# Lab notebook: a nanobody against a helicase from *Synechococcus*

The target's only tryptophan sits in a loop, followed directly by a proline. An aromatic side chain like this can offer a broad, greasy face to a binder, and the chain around it is rich in arginine and lysine, so positive charge is never far away. The protein is an ATP-dependent DNA helicase from an unclassified *Synechococcus*, and the sequence used here may be only one domain of it. Helicases use ATP to separate the strands of DNA.

Target sequence: MMDRVLRQLANWPMSKVDLSRGLGQKTVSGQLNKVIRLLLADGSIGYTIPAKPRSRLQRYRLTDKGRGAVRQRRNMDASREETP

The binder was a nanobody of 117 residues, numbered sequentially along the chain. Its three loops, CDR1, CDR2 and CDR3, usually do most of the gripping.

Starting binder sequence: QVQLQESGGGLVQAGGSLRLSCAASGSISSGDILGWYRQAPGKQRELVAVIVSGETDYADSVKGRFTISRDNAKNTVYLQMDSLRPEDTAVYYCNALLSRRYSGEYWGQGTQVTVSS

Co-folded model of the target and the binder:
Amino acid sequence: MMDRVLRQLANWPMSKVDLSRGLGQKTVSGQLNKVIRLLLADGSIGYTIPAKPRSRLQRYRLTDKGRGAVRQRRNMDASREETP
Amino acid sequence: QVQLQESGGGLVQAGGSLRLSCAASGSISSGDILGWYRQAPGKQRELVAVIVSGETDYADSVKGRFTISRDNAKNTVYLQMDSLRPEDTAVYYCNALLSRRYSGEYWGQGTQVTVSS
């Protein structure tokens, strides 16, 4: 789940509802909440509105650390995928 | 790179109004997060207002007095400030979090607003 959350945020900032929908979930799950907390604590994602954490407009974004992780993962996947 | 340029600051008496403008040098999408922050001398920078996809949110201290808006055709965001109080005195900064071609967080240089009693 953590990798899928990071990959979605590589496109643009997303709310919890957006992330839940992108994971194929009907509602925000407890597992998604835990993953978001871990990624915030790790510094891989951040708030888009850090001055108001509970803003109804709050979305999550990749930090530089998170972008690096996604790019490194894509490079590894691209080098393992061989085309005819 | 995108540059943000604030204008419209100045000296105003309490109860007065000002309108701040923030012009962006590049294209801004509706999903980009645009906001106004302010910093009074000796205090931390604080959120004033934010706009995303036509929806707005405000700091409690300015709710009902300030209005954030944007003009997509002009790549400009505005802060209408009414019923100004001396405690609104601060440097006001435009902030943009862009997610597409010019991805990243951008800040303007700031514009001084001074409200005299």

The tryptophan is W12 of the target and the proline is P13. Structures and outcomes alike were computed by a model; nothing was measured in an assay. Each step below edited the reference, meaning the best design so far. At the outset the model could not settle on a dependable placement for the starting binder, so its contacts were unknown.

## Step 1: V52Q/T56K/S99I/R100Y

Two edits fell in CDR2 (V52Q, T56K) and two in CDR3 (S99I, R100Y). Predicted affinity flag: flat. Neither the old residues nor the new ones had a dependable placement, so the contacts could not say whether the edits did nothing or cancelled one another. The starting binder remained the reference.

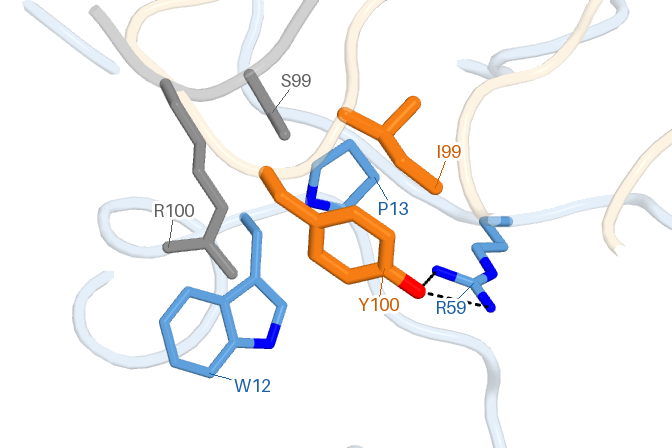
Close-up of S99I and R100Y, with the old side chains in gray, the new ones in orange and target residues W12, P13 and R59 in blue. Each close-up shows one of several predicted models, with close polar atoms joined by dashes; only those that persist from model to model count as bonds in the text.

## Step 2: S53F/T56L/D57Y

All three edits were in CDR2, and each put a larger, more hydrophobic side chain on the binder. The S53F/T56L/D57Y form was predicted to grip the target less tightly. Placement was again unsettled before and after. One possible reason is the loss of D57's negative charge against so basic a target, but the step could not separate the three edits. The reference did not change.

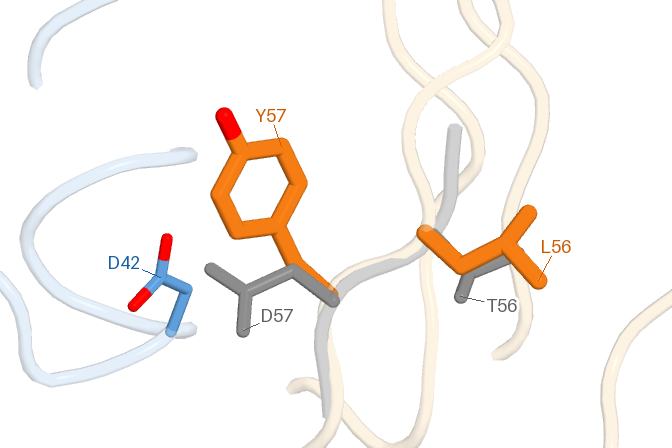
Close-up of D57Y and T56L near target residue D42, with the old binder laid onto the new pose.

## Step 3: T56V

This single CDR2 edit exchanged threonine's hydroxyl for a methyl group, keeping the size nearly the same. With T56V applied, binding was expected to stay flat. No reliable contacts were available for either residue, though so small a change in shape may simply have mattered little. The starting binder was kept.

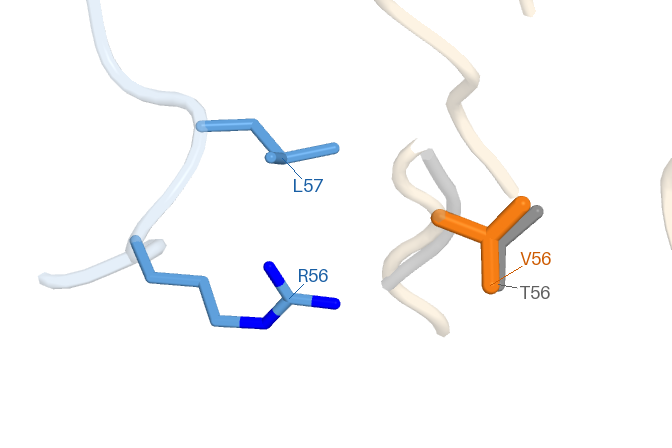
Close-up of T56V near target residues R56 and L57.

## Step 4: D57L

Here the CDR2 aspartate alone became leucine. In the model's ranking, D57L appeared to impair binding to the target. The pose was too uncertain to show what D57 had been touching. Still, the edit stood alone, and it removed a negative charge facing a target full of positive ones, which may be the cost. The reference stayed as it was.

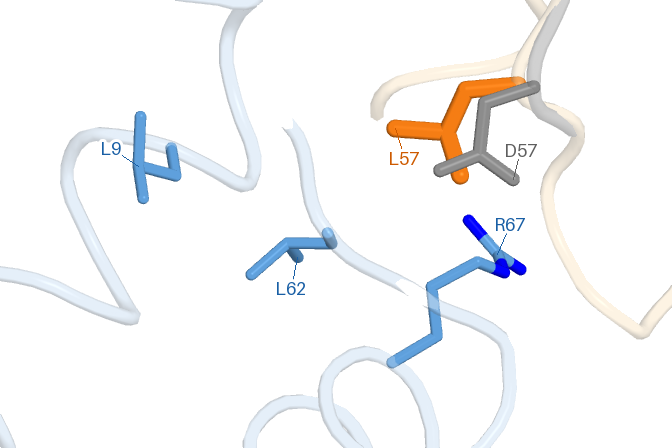
Close-up of D57L near target residues L9, L62 and R67, with the old binder laid onto the new pose.

## Step 5: S53W/E55Q/T56Q/D57W

Four neighboring CDR2 residues changed together, adding two tryptophans and removing two acids. By the model's reckoning, this variant was a weaker binder than the reference. There was no trustworthy pose on either side of the comparison. The lost acids are a plausible cause, though the bulky tryptophans could equally be to blame. The starting binder was still the reference.

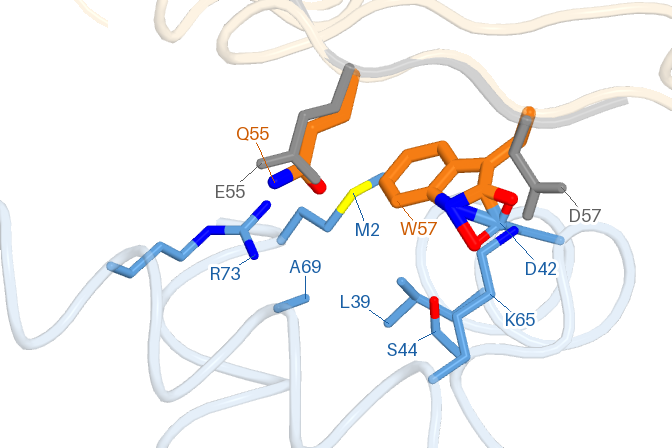
Close-up of D57W and E55Q near target residues including D42, S44, K65 and R73, with the old binder laid onto the new pose.

## Step 6: I33T

This edit replaced a CDR1 isoleucine with the smaller, more polar threonine. Predicted affinity flag: up. I33 had no dependable contacts, whereas T33 was modelled resting against the target's I49. The smaller side chain may have let CDR1 settle there. I33T was carried forward, and the binder bearing it became the reference.

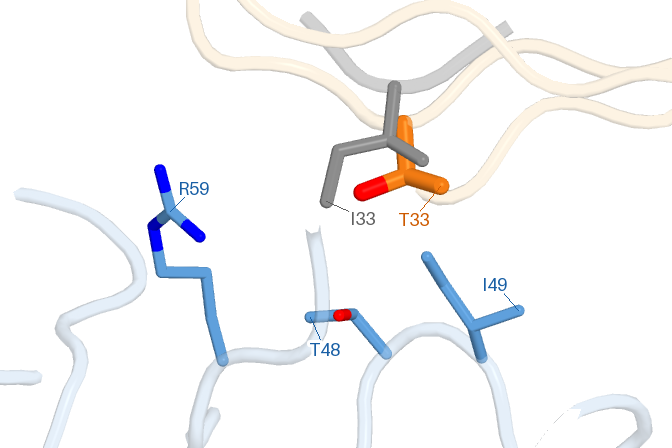
Close-up of I33T near target residues T48, I49 and R59.

## Step 7: V52L/L97V/S99K

One CDR2 edit (V52L) joined two in CDR3 (L97V, S99K). The V52L/L97V/S99K form was predicted to grip the target more tightly. V52 had lain against the target's L57; L52 reached both L57 and R59. V97 kept L97's contacts with T48 and R61. S99 had sat on P13, while K99 lay along W12, where a long, positively charged chain can pair well with an aromatic ring. The whole pose also shifted, bringing the binder's L47 onto I49 and R101 into hydrogen bonds with N11, so no single edit earns the credit. All three were carried into the new reference.

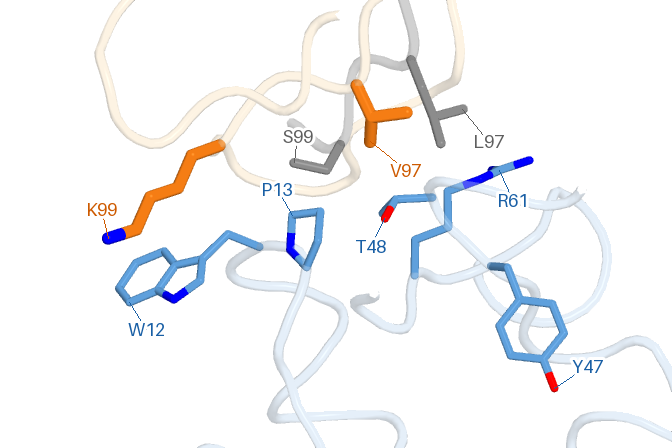
Close-up of L97V and S99K near target residues W12, P13, Y47, T48 and R61.

## Step 8: K99S

This CDR3 edit put serine back at position 99 and left the rest of the reference alone. With K99S applied, binding was expected to go down. K99 had covered W12; S99 made only light contact with W12, P13 and R59. The binder's Y102 also lost its contacts with A10, and T33 its contact with T48. Serine is probably too short to cover the tryptophan. K99 stayed in the reference.

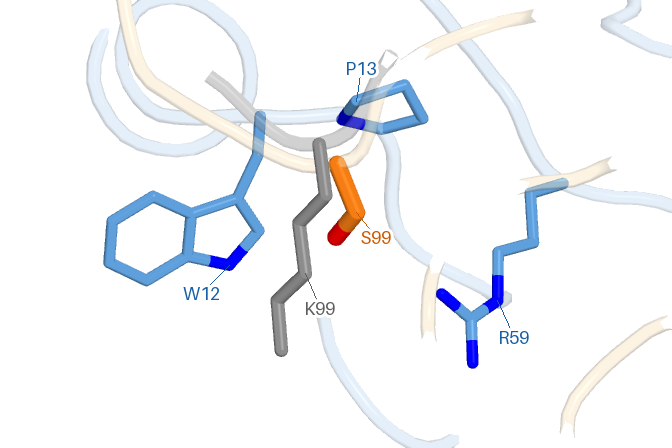
Close-up of K99S near target residues W12, P13 and R59.

## Step 9: Y58I/S103T/G104A/E105Y

Y58I lay in CDR2; S103T, G104A and E105Y lay in CDR3. In the computed ranking, the set appeared to improve binding to the target. Y58 had offered a backbone hydrogen bond to K52, and I58 held nothing steadily. T103 gained a hydrogen bond to D64 and contacts with T63 and R67. A104, like G104, touched the target only lightly. E105 had formed a salt bridge with R61; Y105 instead lay against P50 and R61, with hydrogen bonds to R61 and the backbone of Y47. Y102 moved onto W12 and P13, while R101 let go of N11. Tyrosine's ring and hydroxyl may explain part of the gain, but the edits came together. All four entered the new reference.

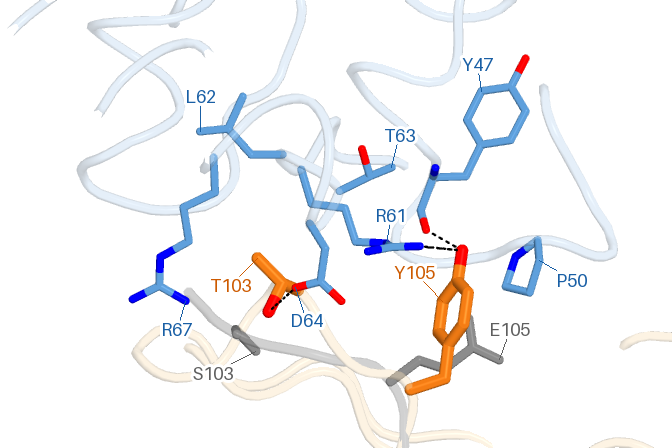
Close-up of S103T and E105Y near target residues including Y47, P50, R61 and D64, with the old binder laid onto the new pose.

## Step 10: Y105E

A single CDR3 edit returned glutamate to position 105. By the model's reckoning, Y105E was a weaker binder than the reference. The salt bridge with R61 came back, but the contacts with P50 and the Y47 backbone went. Y102 withdrew from W12 and P13, and the binder's R101 came near R74, a like charge. One charge pair apparently did not repay the loss of the broader tyrosine contact. Y105 was retained.

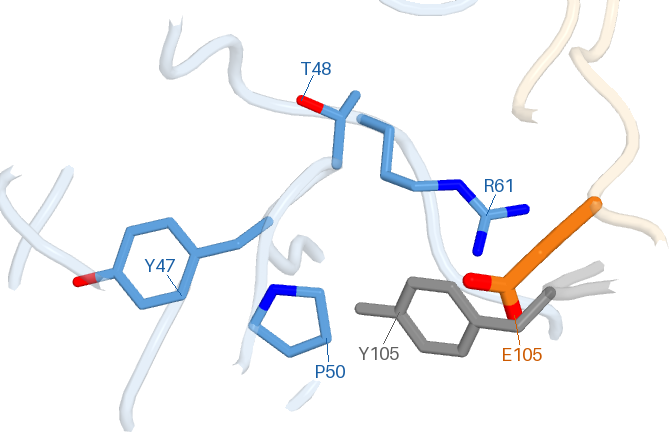
Close-up of Y105E near target residues Y47, T48, P50 and R61.

## Step 11: T33S/V50Y/D57Q/A104L

The edits spanned CDR1 (T33S), CDR2 (V50Y, D57Q) and CDR3 (A104L). Predicted affinity flag: down, and by a wide margin. In the reference, T33 touched T48 and I49, V50 sat on I49, and D57 held K52 through a salt bridge and S55 through a hydrogen bond. With the edits, the model no longer found a dependable pose. Losing D57's charge opposite K52 is a likely contributor, but nothing here isolated it. The reference was unchanged.

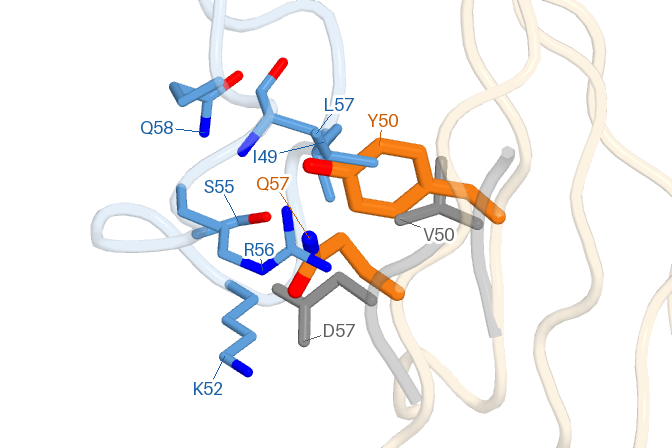
Close-up of D57Q and V50Y near target residues including I49, K52, S55 and L57, with the variant laid onto the earlier design's pose.

## Step 12: E55F

This edit replaced a CDR2 glutamate with phenylalanine. The E55F form was predicted to grip the target far less tightly. E55 had made a salt bridge with the target's R56 and rested on L57; F55 had no settled placement. A phenylalanine cannot answer R56's positive charge, which may be why the pose gave way. E55 stayed.

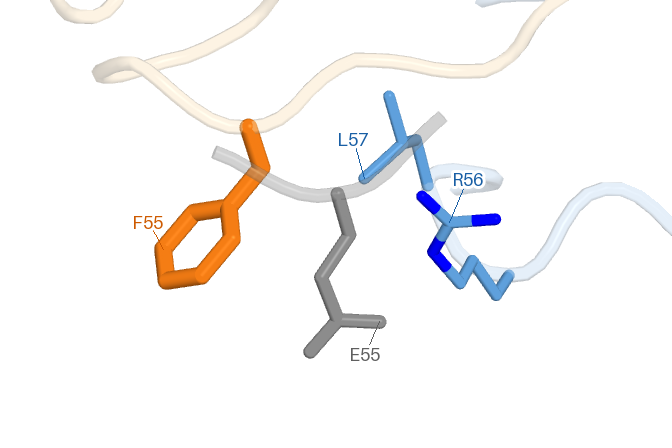
Close-up of E55F near target residues R56 and L57.

## Step 13: T33H

Here the CDR1 threonine became histidine, a larger, ring-bearing residue. With T33H applied, binding was expected to go down sharply. H33's own contacts looked richer: it still met T48 and I49, added R59, and made hydrogen bonds to T48 and the backbone of L57. Elsewhere, L52 lost R59, Y102 lost A10, and R101 again came near R74. The bulkier side chain may have disturbed its surroundings, though the contacts do not fully explain so large a drop. T33 was kept.

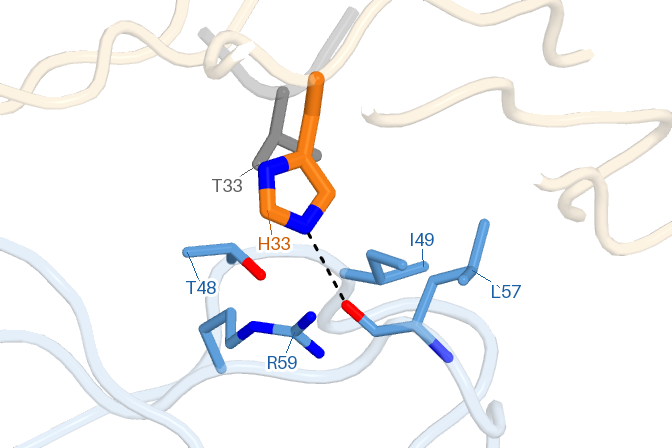
Close-up of T33H near target residues T48, I49, L57 and R59.

## Step 14: L52F

This CDR2 edit swapped leucine for the larger, aromatic phenylalanine. In the model's ranking, L52F appeared to impair binding badly. L52 had lain across L57 and R59, and F52 had no dependable placement at all. The rigid ring may be too big for the space leucine filled. L52 remained in the reference.

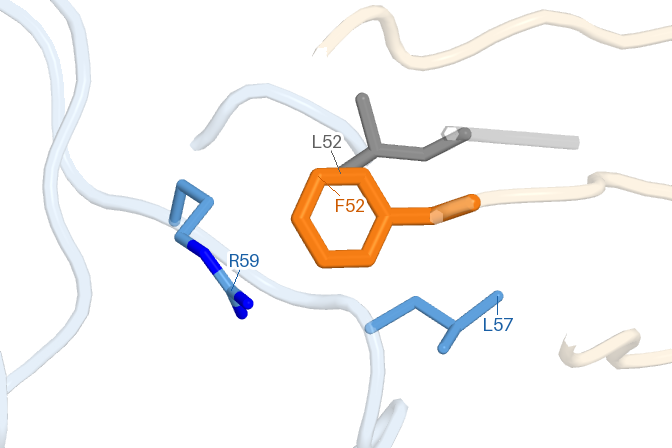
Close-up of L52F near target residues L57 and R59.

## Step 15: D57Y/R100K/Y102F

D57Y was in CDR2; R100K and Y102F were in CDR3. By the model's reckoning, this variant was a weaker binder than the reference. Y57 still touched K52 but lost the salt bridge, along with the contacts to L57 and S55. Position 100 had no steady contact either way. F102 kept most of Y102's neighbors, including W12 and P13, but without a hydroxyl it lost the hydrogen bond to the backbone of A10. Either loss could account for the drop. The reference held.

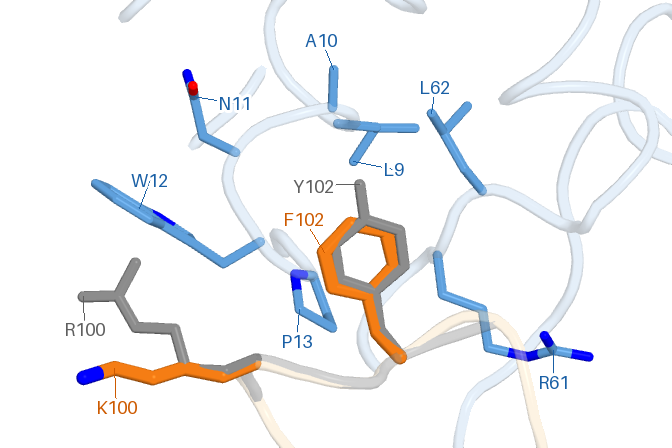
Close-up of Y102F and R100K near target residues including A10, W12, P13, R61 and L62.

## Step 16: Y102L

Only the CDR3 tyrosine changed, to leucine. Predicted affinity flag: sharply down. Y102 had touched A10, W12, P13, R61 and L62, with hydrogen bonds to the backbone of A10 and, from its own backbone, to R61. L102 only brushed A10 and N11. Leucine has neither ring nor hydroxyl, which probably left that surface uncovered. Y102 was kept.

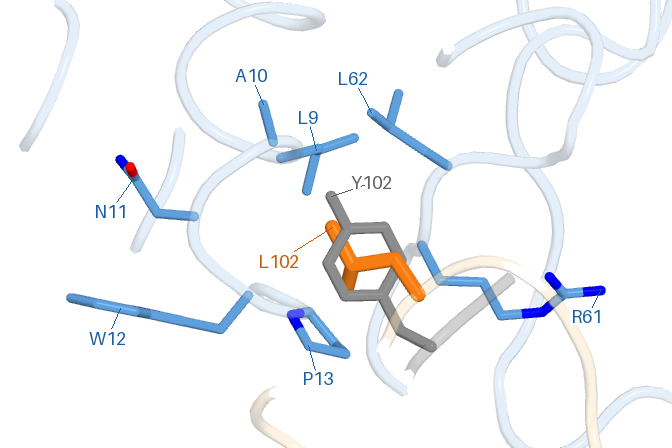
Close-up of Y102L near target residues including A10, W12, P13, R61 and L62.

## Step 17: T33V/D57W/Y102M

One edit fell in each loop: T33V in CDR1, D57W in CDR2 and Y102M in CDR3. The T33V/D57W/Y102M form was predicted to grip the target far less tightly. The contacts of T33 with I49, D57 with K52 and Y102 with W12 all vanished as the pose became unreliable. Losing both the aspartate's charge and the tyrosine's ring may have been too much, but the shares cannot be divided. The reference stood.

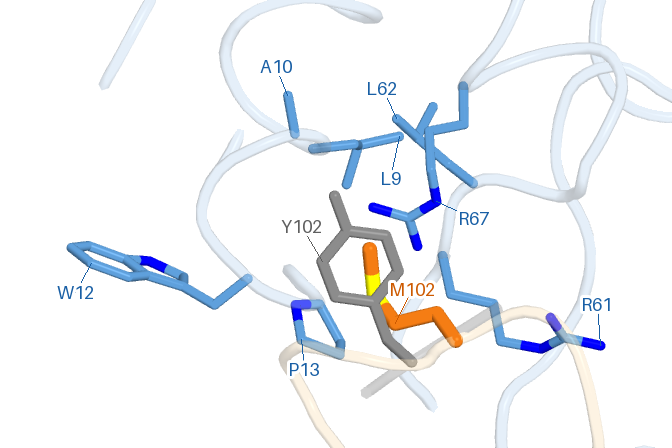
Close-up of Y102M near target residues including A10, W12, P13, R61 and L62.

## The design that stood at the end

The best design was the one from step 9, carrying I33T, V52L, Y58I, L97V, S99K, S103T, G104A and E105Y. It was predicted to bind far better than the starting binder, with moderate confidence in its interface.

Final binder sequence: QVQLQESGGGLVQAGGSLRLSCAASGSISSGDTLGWYRQAPGKQRELVAVILSGETDIADSVKGRFTISRDNAKNTVYLQMDSLRPEDTAVYYCNAVLKRRYTAYYWGQGTQVTVSS

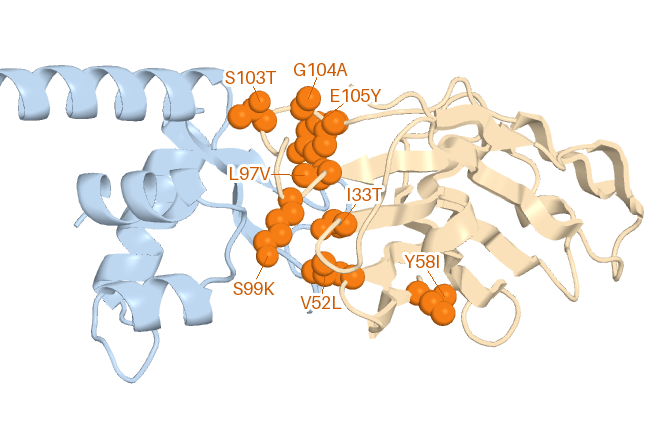
The whole final complex, with the target in pale blue, the binder in pale orange and the side chains that differ from the start as orange spheres.

## What this target wants from a binder

The predictions favor a CDR3 that covers W12 and its neighbors. Position 102 wants tyrosine: leucine alone was far worse, and phenylalanine and methionine also lost, though in company. Position 99 favors a long, positive lysine over serine, and position 105 favors tyrosine over glutamate, even at the price of a salt bridge with R61.

In CDR2, the predictions favor acids facing the target's basic stretch: E55 near R56 and D57 near K52. Uncharged replacements lost at both positions, whether alone or in groups. Position 52 suits a mid-sized greasy residue; leucine came in with a winning group, and phenylalanine in its place was far worse.

In CDR1, position 33 favors threonine over isoleucine and histidine. Serine and valine there were tried only within losing groups, so their own effects remain open.

What to avoid, by these predictions, is trading the CDR2 acids for greasy or aromatic bulk, or stripping the ring from position 102. Whether any of these designs truly binds is still unknown.